The surface we are covering is a helix and the loop that follows it, on a response regulator transcription factor from Intestinimonas, possibly just one domain of the protein. The binder is a nanobody.

Target sequence: MSVLYAKLMALIKRNQRNVLAGDRMEAGGITLDLARQKAFTEKREITLTPKEFALLRCLMQNKNMVMSREQLLIKCWGYDYEGESRAVDTHIKRLREKLGEHAACIKTVIKAGYRLEG

Starting nanobody: QVQLQESGGGLVQAGGSLRLSCAASGITISDYNLAWYRQTPGKQRERIAIIFTDGGTTYVDSVKGRFTISRDDAKNTMYLQMNSLIPEDTAVYYCNLIQLVGGSLEHFWGRGTQVTVSS

Folding the sequences together gives this model.
Amino acid sequence: MSVLYAKLMALIKRNQRNVLAGDRMEAGGITLDLARQKAFTEKREITLTPKEFALLRCLMQNKNMVMSREQLLIKCWGYDYEGESRAVDTHIKRLREKLGEHAACIKTVIKAGYRLEG
Amino acid sequence: QVQLQESGGGLVQAGGSLRLSCAASGITISDYNLAWYRQTPGKQRERIAIIFTDGGTTYVDSVKGRFTISRDDAKNTMYLQMNSLIPEDTAVYYCNLIQLVGGSLEHFWGRGTQVTVSS
């Protein structure tokens, strides 16, 4: 009974992760709850502004790929954004400060942009 | 020099279809995000569709399900397939390319093509 129960619970957990993949994202020790627009590290909620959340989501959606400042501006600030591209750098800095020890998952790729690894 | 040239506009009955083309020169479009805008007299240009470099697309609600943006990188051309046209779609349609220049996003525009939908 206990061995069967343990196998069933493990299968349910795998299915729940698969079902929640569209509503949740995980990478680099960070979890995003897309429905609630909330971010977590290791069981601690991180308070992000809407723009910081959008930026983190964009990096996680494209994990392990270099995202240029142009791509991040257009996807996170919008096609009609009229400000400067250094807004991306400012928000990356804020994200890193808020992520603490998990900031290491966001890599700067010199002259190319940013990449989230995980 | 970047140049964008729209074609395929014209007069069409409500319920009909048109396909707009935007031929580009001076750039390779596969490297850039592209969009269609439209404008009626006295109003600001409205972005109606985007195609991103990764192939993703977005649409405003008023055209979603009726219009399809696409591109053919081999022909260096972007398209807008417009189906189930209604008189409210009457406008000048512009193709648009965005490029990061000097730390800011810069828009490049075509001359526009008139679409007129009669009832």
């Amino acid at each position: 009974m206990s061995v069967l129960y343990a196998k069933l619970m493990a299968l349910i957990k795998r299915n729940q992760r698969n079902v929640l993949a569209g509503d949740r994202m995980e990478a680099g020790g960070i979890t995003l709850d897309l429905a609630r627009q909330k971010a977590f590290t290791e069981k601690r909620e991180i308070t992000l502004t809407p723009k910081e959340f959008a930026l983190l989501r964009c990096l996680m959606q494209n994990k392990n790929m270099v995202m240029s400042r142009e791509q991040l501006l257009i996807k996170c600030w919008g096609y009609d954004y009229e400000g400067e591209s250094r807004a991306v750098d400012t928000h990356i800095k804020r994200l890193r400060e808020k992520l603490g020890e998990h900031a290491a998952c966001i890599k700067t790729v010199i002259k190319a942009g940013y990449r989230l690894e995980g | 020099q970047v140049q964008l040239q729209e074609s395929g506009g014209g007069l069409v009955q409500a319920g009909g279809s048109l396909r707009l083309s935007c031929a580009a020169s001076g750039i390779t479009i596969s490297d850039y995000n592209l969009a269609w805008y439209r404008q009626t007299p006295g109003k600001q240009r409205e972005r109606i569709a985007i195609i991103f470099t990764d192939g993703g697309t977005t649409y405003v609600d008023s055209v979603k399900g009726r219009f399809t943006i696409s591109r053919d990188d081999a022909k260096n051309t972007m398209y807008l397939q417009m189906n189930s046209l209604i008189p409210e779609d009457t406008a000048v349609y512009y193709c648009n390319l965005i490029q990061l220049v000097g730390g800011s996003l810069e828009h490049f525009w075509g001359r526009g093509t008139q679409v007129t939908v009669s009832s």

Numbering runs sequentially along each chain. The structures are models, and whenever we call binding better or worse, that is a prediction from the modelled interface, never a measurement.

The target's helix presents Glu70, Leu73, Ile74 and Lys75. Its loop begins with Tyr79 and continues through an acidic stretch toward Ser85. The starting nanobody surrounds Tyr79 with residues from all three CDRs and the framework, while its Tyr37 and Arg47 hold the target's Asp80. This design is our first baseline, and each candidate is built on, and compared with, the best design so far.

## Candidate 1

We begin in CDR2 with F52W and D54P, and the pair is predicted to bind worse. In the baseline, Phe52 rests on the target's Ile74 and Asp54 forms a salt bridge with its Lys75. The candidate has no reliable pose, so we can only suspect the larger ring, the missing charge or proline's rigidity.

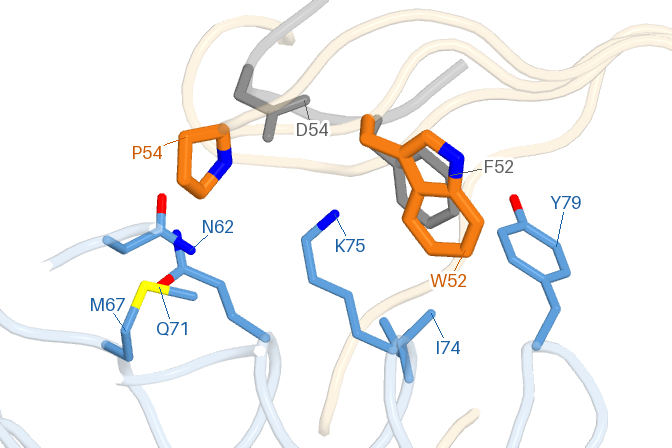
F52W and D54P near the target's Ile74 and Lys75, with old side chains gray, new ones orange and target residues blue. Here and below, any dashes link polar atoms that lie close in one sampled model; the discussion ignores those that don't recur across predictions.

## Candidate 2

N33Y in CDR1 with I98L in CDR3 ranks worse. Both original residues touch the target's Ile74, and both reach Tyr79, Asn33 through a backbone hydrogen bond. Tyrosine might crowd this spot, but the placement is too uncertain to blame either substitution.

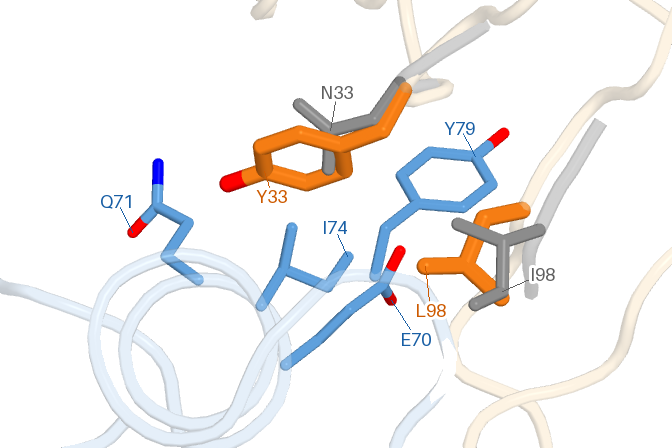
N33Y and I98L overlaid on the baseline pose, near the target's Ile74 and Tyr79.

## Candidate 3

Next come N33S and N96P, which are predicted to impair binding severely. The binder's Asn96, in CDR3, normally hydrogen-bonds to the target's Tyr79. Proline cannot offer that bond and may distort the backbone, although no dependable model emerges to confirm it.

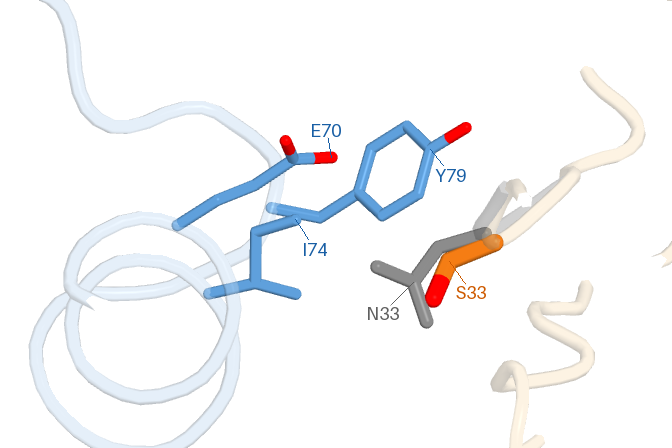
N33S overlaid on the baseline pose, beside the target's Glu70, Ile74 and Tyr79.

## Candidate 4

S104R, alone in CDR3, is predicted to bind better. Serine only grazes the target's Gly83 and Glu84. Arginine lies along Glu84, forms a salt bridge with it and hydrogen-bonds to the backbone of Glu82. A long, positive side chain appears well suited to this acidic loop. We carry Arg104 forward.

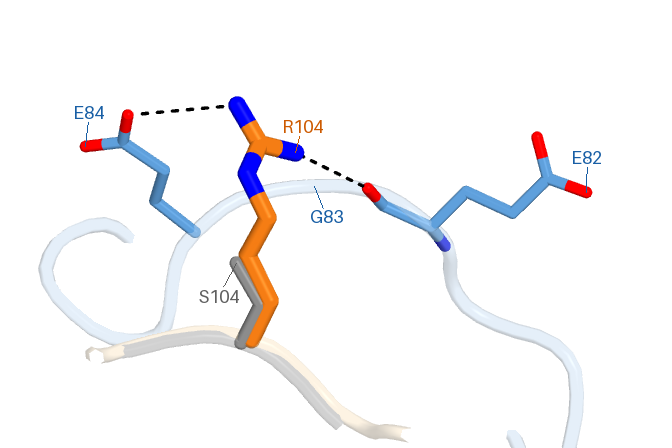
S104R beside the target's Glu82, Gly83 and Glu84.

## Candidate 5

With N33A and H107Y, the design underperforms in silico. Tyr107, in CDR3, reproduces histidine's contacts with the target's Tyr79. Ala33 packs against Ile74 and Tyr79 but lacks the earlier backbone hydrogen bond. The binder's Ala35 and Tyr37 also lose their bonds to Tyr79 and Asp80, so a weaker polar network may be the cost.

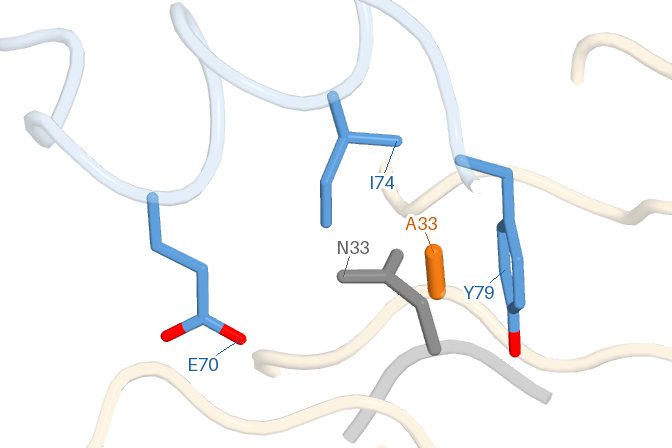
N33A near the target's Glu70, Ile74 and Tyr79.

## Candidate 6

N96R together with L105F ranks far worse. Both CDR3 positions already have partners on the target: Asn96 meets Tyr79, and Leu105 meets Leu73 and Ile74. The larger replacements may not fit, but without a trustworthy pose that remains a guess.

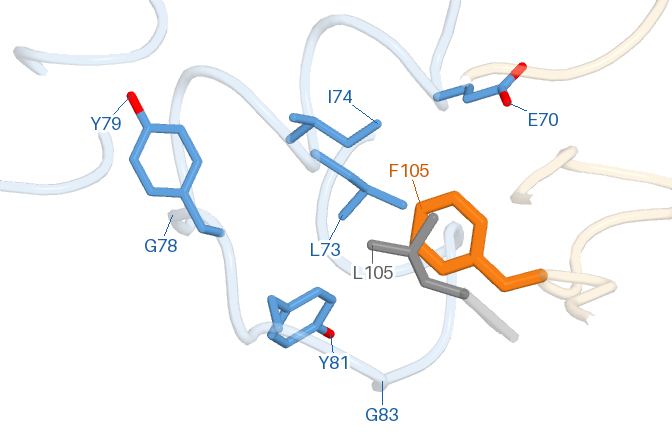
L105F among the target's Leu73, Ile74, Tyr79 and Tyr81.

## Candidate 7

Now we combine F52M and I98L, which are predicted to improve binding. Flexible Met52 keeps phenylalanine's contact with the target's Ile74 and also reaches Lys75. Leu98 covers Ile74 and Tyr79 just as isoleucine does. The binder's Asn33 gains a hydrogen bond to Glu70, while Leu105 slips off Ile74.

We cannot divide the credit, and both substitutions join the baseline. Notice that I98L also appears in candidate 2, which points suspicion there toward N33Y.

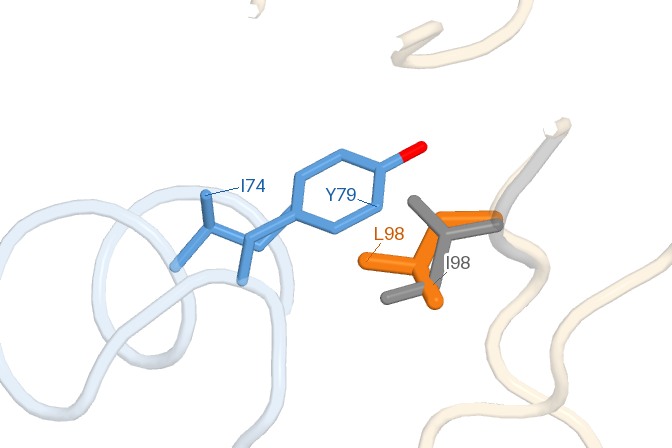
I98L against the target's Ile74 and Tyr79.

## Candidate 8

For N33Q with D54R, the prediction is much worse binding. Glutamine, one carbon longer than asparagine, still touches the target's Ile74, but the hydrogen bonds to Glu70 and Tyr79 disappear. Arg54 gives up the salt bridge to Lys75, whose charge it now shares, and settles against Met65. Either loss could matter.

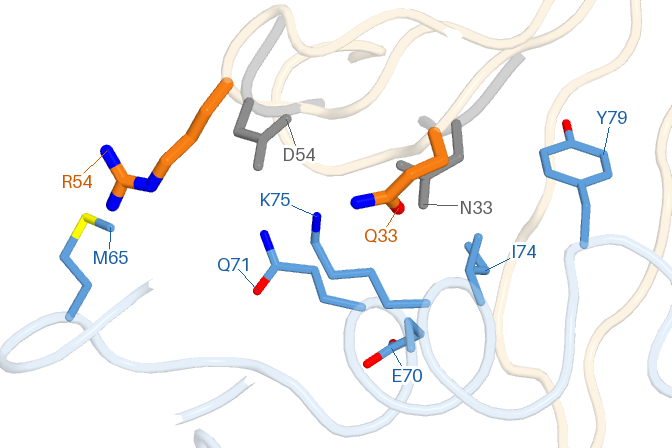
N33Q and D54R with the target's Met65, Glu70, Ile74, Lys75 and Tyr79.

## Candidate 9

G103S and R104G underperform badly in silico. In the baseline, Gly103 pairs backbone to backbone with the target's Ser85, and Arg104 engages Glu82 and Glu84. The new pose is unresolved, but glycine cannot replace a salt bridge, and serine may disfavor the turn at position 103.

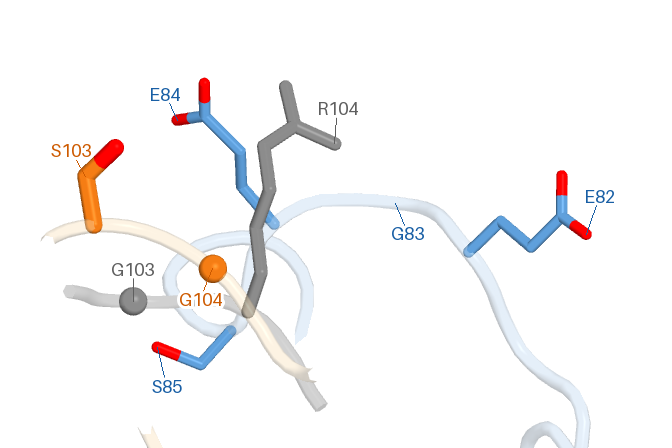
G103S and R104G overlaid on the baseline pose, along the target's Glu82 through Ser85.

## Candidate 10

L34A in CDR1 with H107R in CDR3 outperforms the baseline in silico. Position 34 hardly meets the target's Tyr79 before or after. Where His107 now merely rests on Tyr79, arginine hydrogen-bonds to the backbones of Tyr79 and Tyr81 and packs against Asp80. The binder's Leu100 also gains contacts with Arg69 and Glu70, and Asn96 adds a backbone bond to Tyr79.

Arginine's reach offers the likelier explanation, though Ala34 could act indirectly. We keep both.

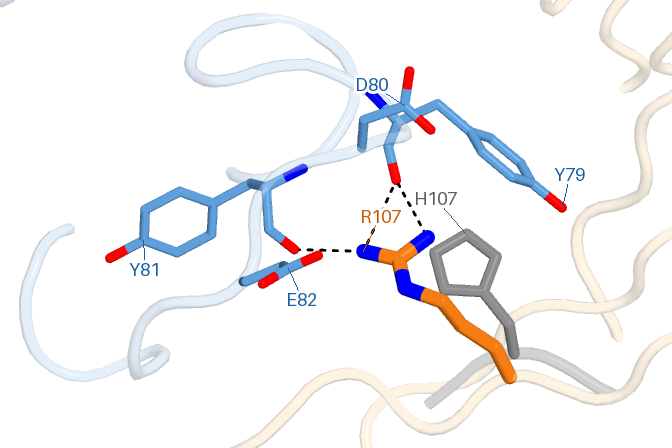
H107R beside the target's Tyr79, Asp80, Tyr81 and Glu82.

## Candidate 11

Two CDR3 substitutions, L100F and L105E, rank much worse. Phe100 touches the target's Glu70 and Leu73 but abandons Arg69 and Ser85. Glu105 gives up leucine's packing on Leu73 and Tyr81 and brings negative charge toward an acidic loop. That may be why the neighboring Arg104 loses its hold on Glu82 and Glu84.

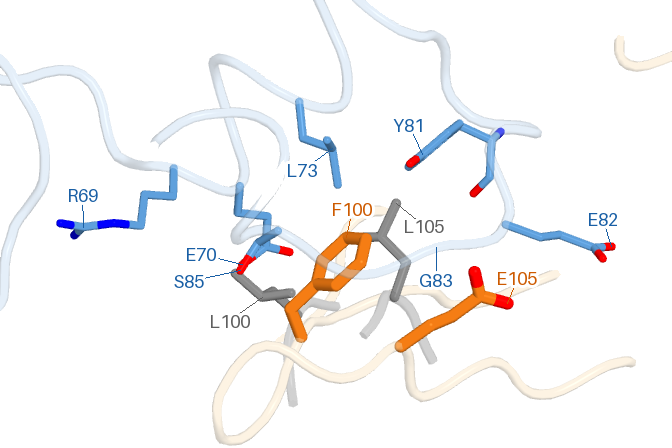
L100F and L105E with the target's Arg69, Glu70, Leu73, Tyr81 and Glu82.

## Candidate 12

D54G plus L105V is predicted to bind worse. By this stage Asp54 only brushes the target's Gln71 and Lys75, so glycine removes little direct contact. Valine seems too short to pack properly against Leu73 and Tyr81, and the binder's Arg104 loses its bond to the Glu82 backbone.

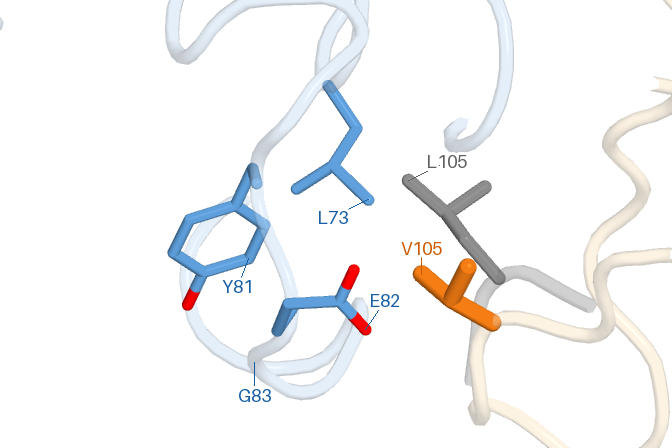
L105V near the target's Leu73, Tyr81, Glu82 and Gly83.

## Candidate 13

On its own, L98W is predicted to impair binding greatly. Leu98 sits against the target's Ile74 and Tyr79, at the center of the interface. The model cannot place this candidate convincingly, and the simplest inference is that tryptophan is too bulky.

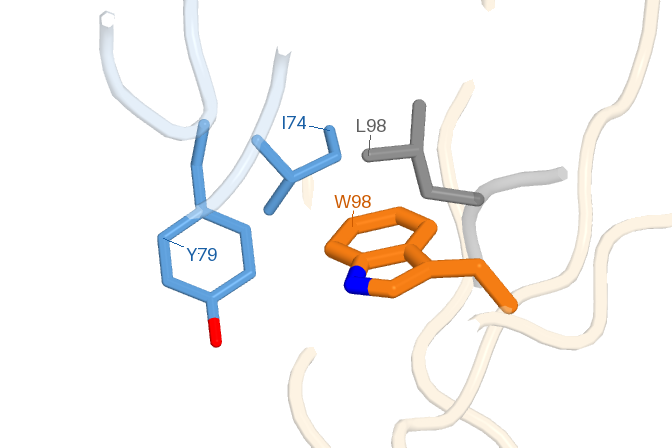
L98W beside the target's Ile74 and Tyr79.

## Candidate 14

Pairing L98F with L105P ranks far below the baseline. Phe98 preserves the contacts with the target's Ile74 and Tyr79, but Pro105 leaves Leu73 and Tyr81 for Glu82. The binder's Leu100 shifts off Arg69 and Ser85, and Arg104 drops its Glu82 bond. Proline may be reshaping CDR3, though the larger ring could contribute.

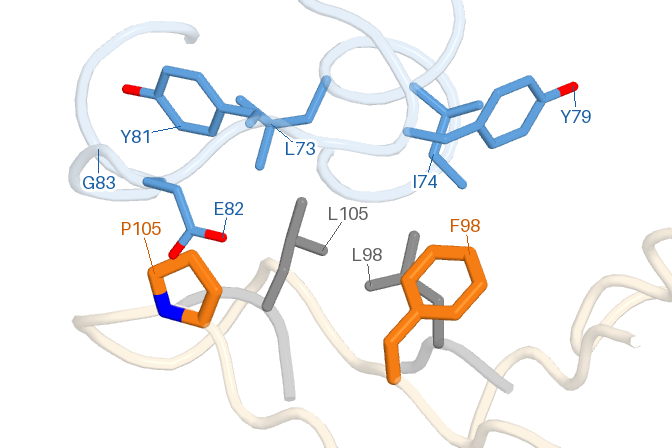
L98F and L105P with the target's Leu73, Ile74, Tyr79, Tyr81 and Glu82.

## Candidate 15

D54Y and L100G are predicted to bind much worse. Asp54 has little contact to lose, whereas Leu100 spans the target's Arg69, Glu70 and Ser85. Stripping away that side chain is a plausible cause, but we have no credible pose to check.

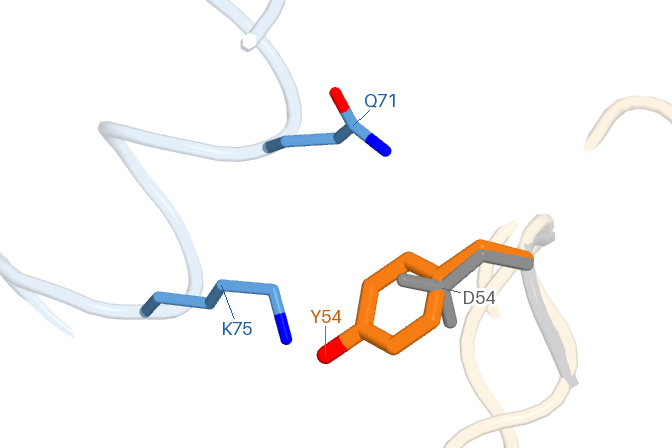
D54Y overlaid on the baseline pose, near the target's Gln71 and Lys75.

## Candidate 16

The combination of L98D and R104Y underperforms by a wide margin in silico. Aspartate puts a charge where leucine covers the target's Ile74 and Tyr79, and tyrosine cannot form arginine's salt bridge with Glu84. Both look costly, although the binding geometry remains undetermined.

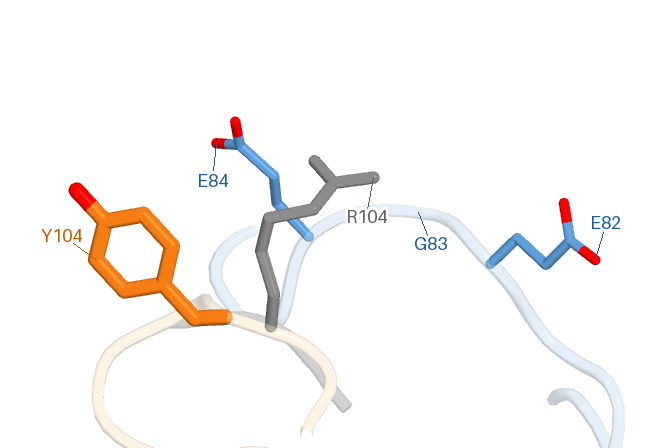
R104Y overlaid on the baseline pose, beside the target's Glu82, Gly83 and Glu84.

## Candidate 17

R104L with L105K ranks far worse. Leu104 makes no lasting contact with the target. Lys105 hydrogen-bonds to the Tyr81 backbone but forfeits the packing on Leu73 and Tyr81, and the binder's Gly103 loses its pairing with Ser85. Moving the positive charge along by one residue apparently cannot replace the original arrangement.

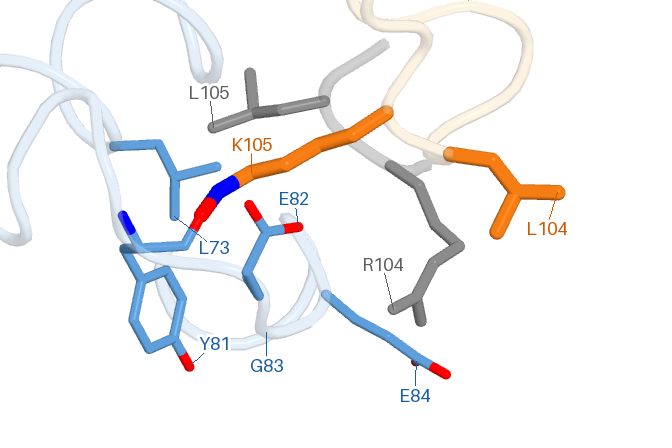
R104L and L105K with the target's Leu73, Tyr81, Glu82 and Glu84.

## Candidate 18

In CDR2, M52K and D54H are predicted to impair binding sharply. Met52 lies on the target's Ile74 and Lys75, so lysine would bring like charges together just as the nearby aspartate disappears. With no settled pose, that repulsion is only a hypothesis.

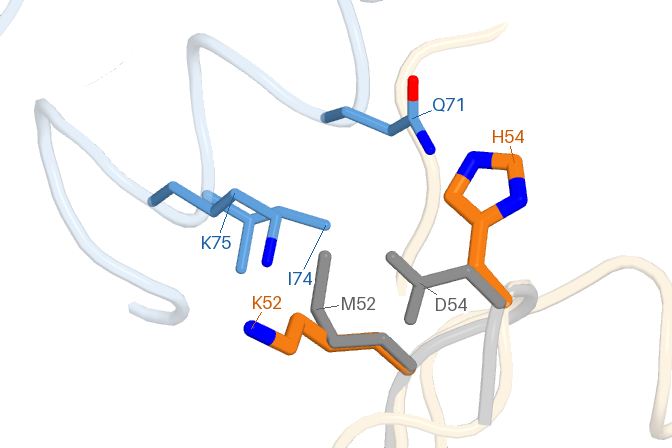
M52K and D54H overlaid on the baseline pose, near the target's Gln71, Ile74 and Lys75.

## What this target wants

The best design is candidate 10, which carries L34A, F52M, I98L, S104R and H107R. It is predicted to bind far better than the starting nanobody, and its interface is modelled with confidence.

Final nanobody: QVQLQESGGGLVQAGGSLRLSCAASGITISDYNAAWYRQTPGKQRERIAIIMTDGGTTYVDSVKGRFTISRDDAKNTMYLQMNSLIPEDTAVYYCNLLQLVGGRLERFWGRGTQVTVSS

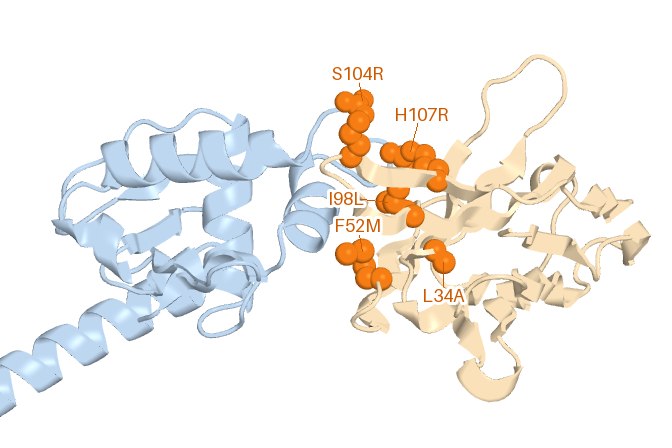
The final complex, with the target pale blue, the binder pale orange and side chains that differ from the start as orange spheres.

The predictions favor a close enclosure around the target's Tyr79, built from the binder's Ala35, Tyr37, Arg47, Ile50, Asn96 and Leu98. Asparagines at 33 and 96 supply hydrogen bonds, and Tyr37 and Arg47 secure the target's Asp80, although the framework positions are never varied here.

Against the helix, the models prefer moderately sized hydrophobic side chains: methionine at binder position 52 and leucine at 98, 100 and 105. Against the acidic loop, they prefer arginine at 104 and 107, with Gly103 pairing to the target's Ser85. Arg104 is the only gain isolated by a single substitution.

The predictions argue against tryptophan at 98. With less certainty, because those substitutions come in pairs, they also discourage charges at 52, 98 and 105, prolines in the contacting loops, shortening Leu100 or Leu105, and replacing Asn33, Asn96 or Arg104.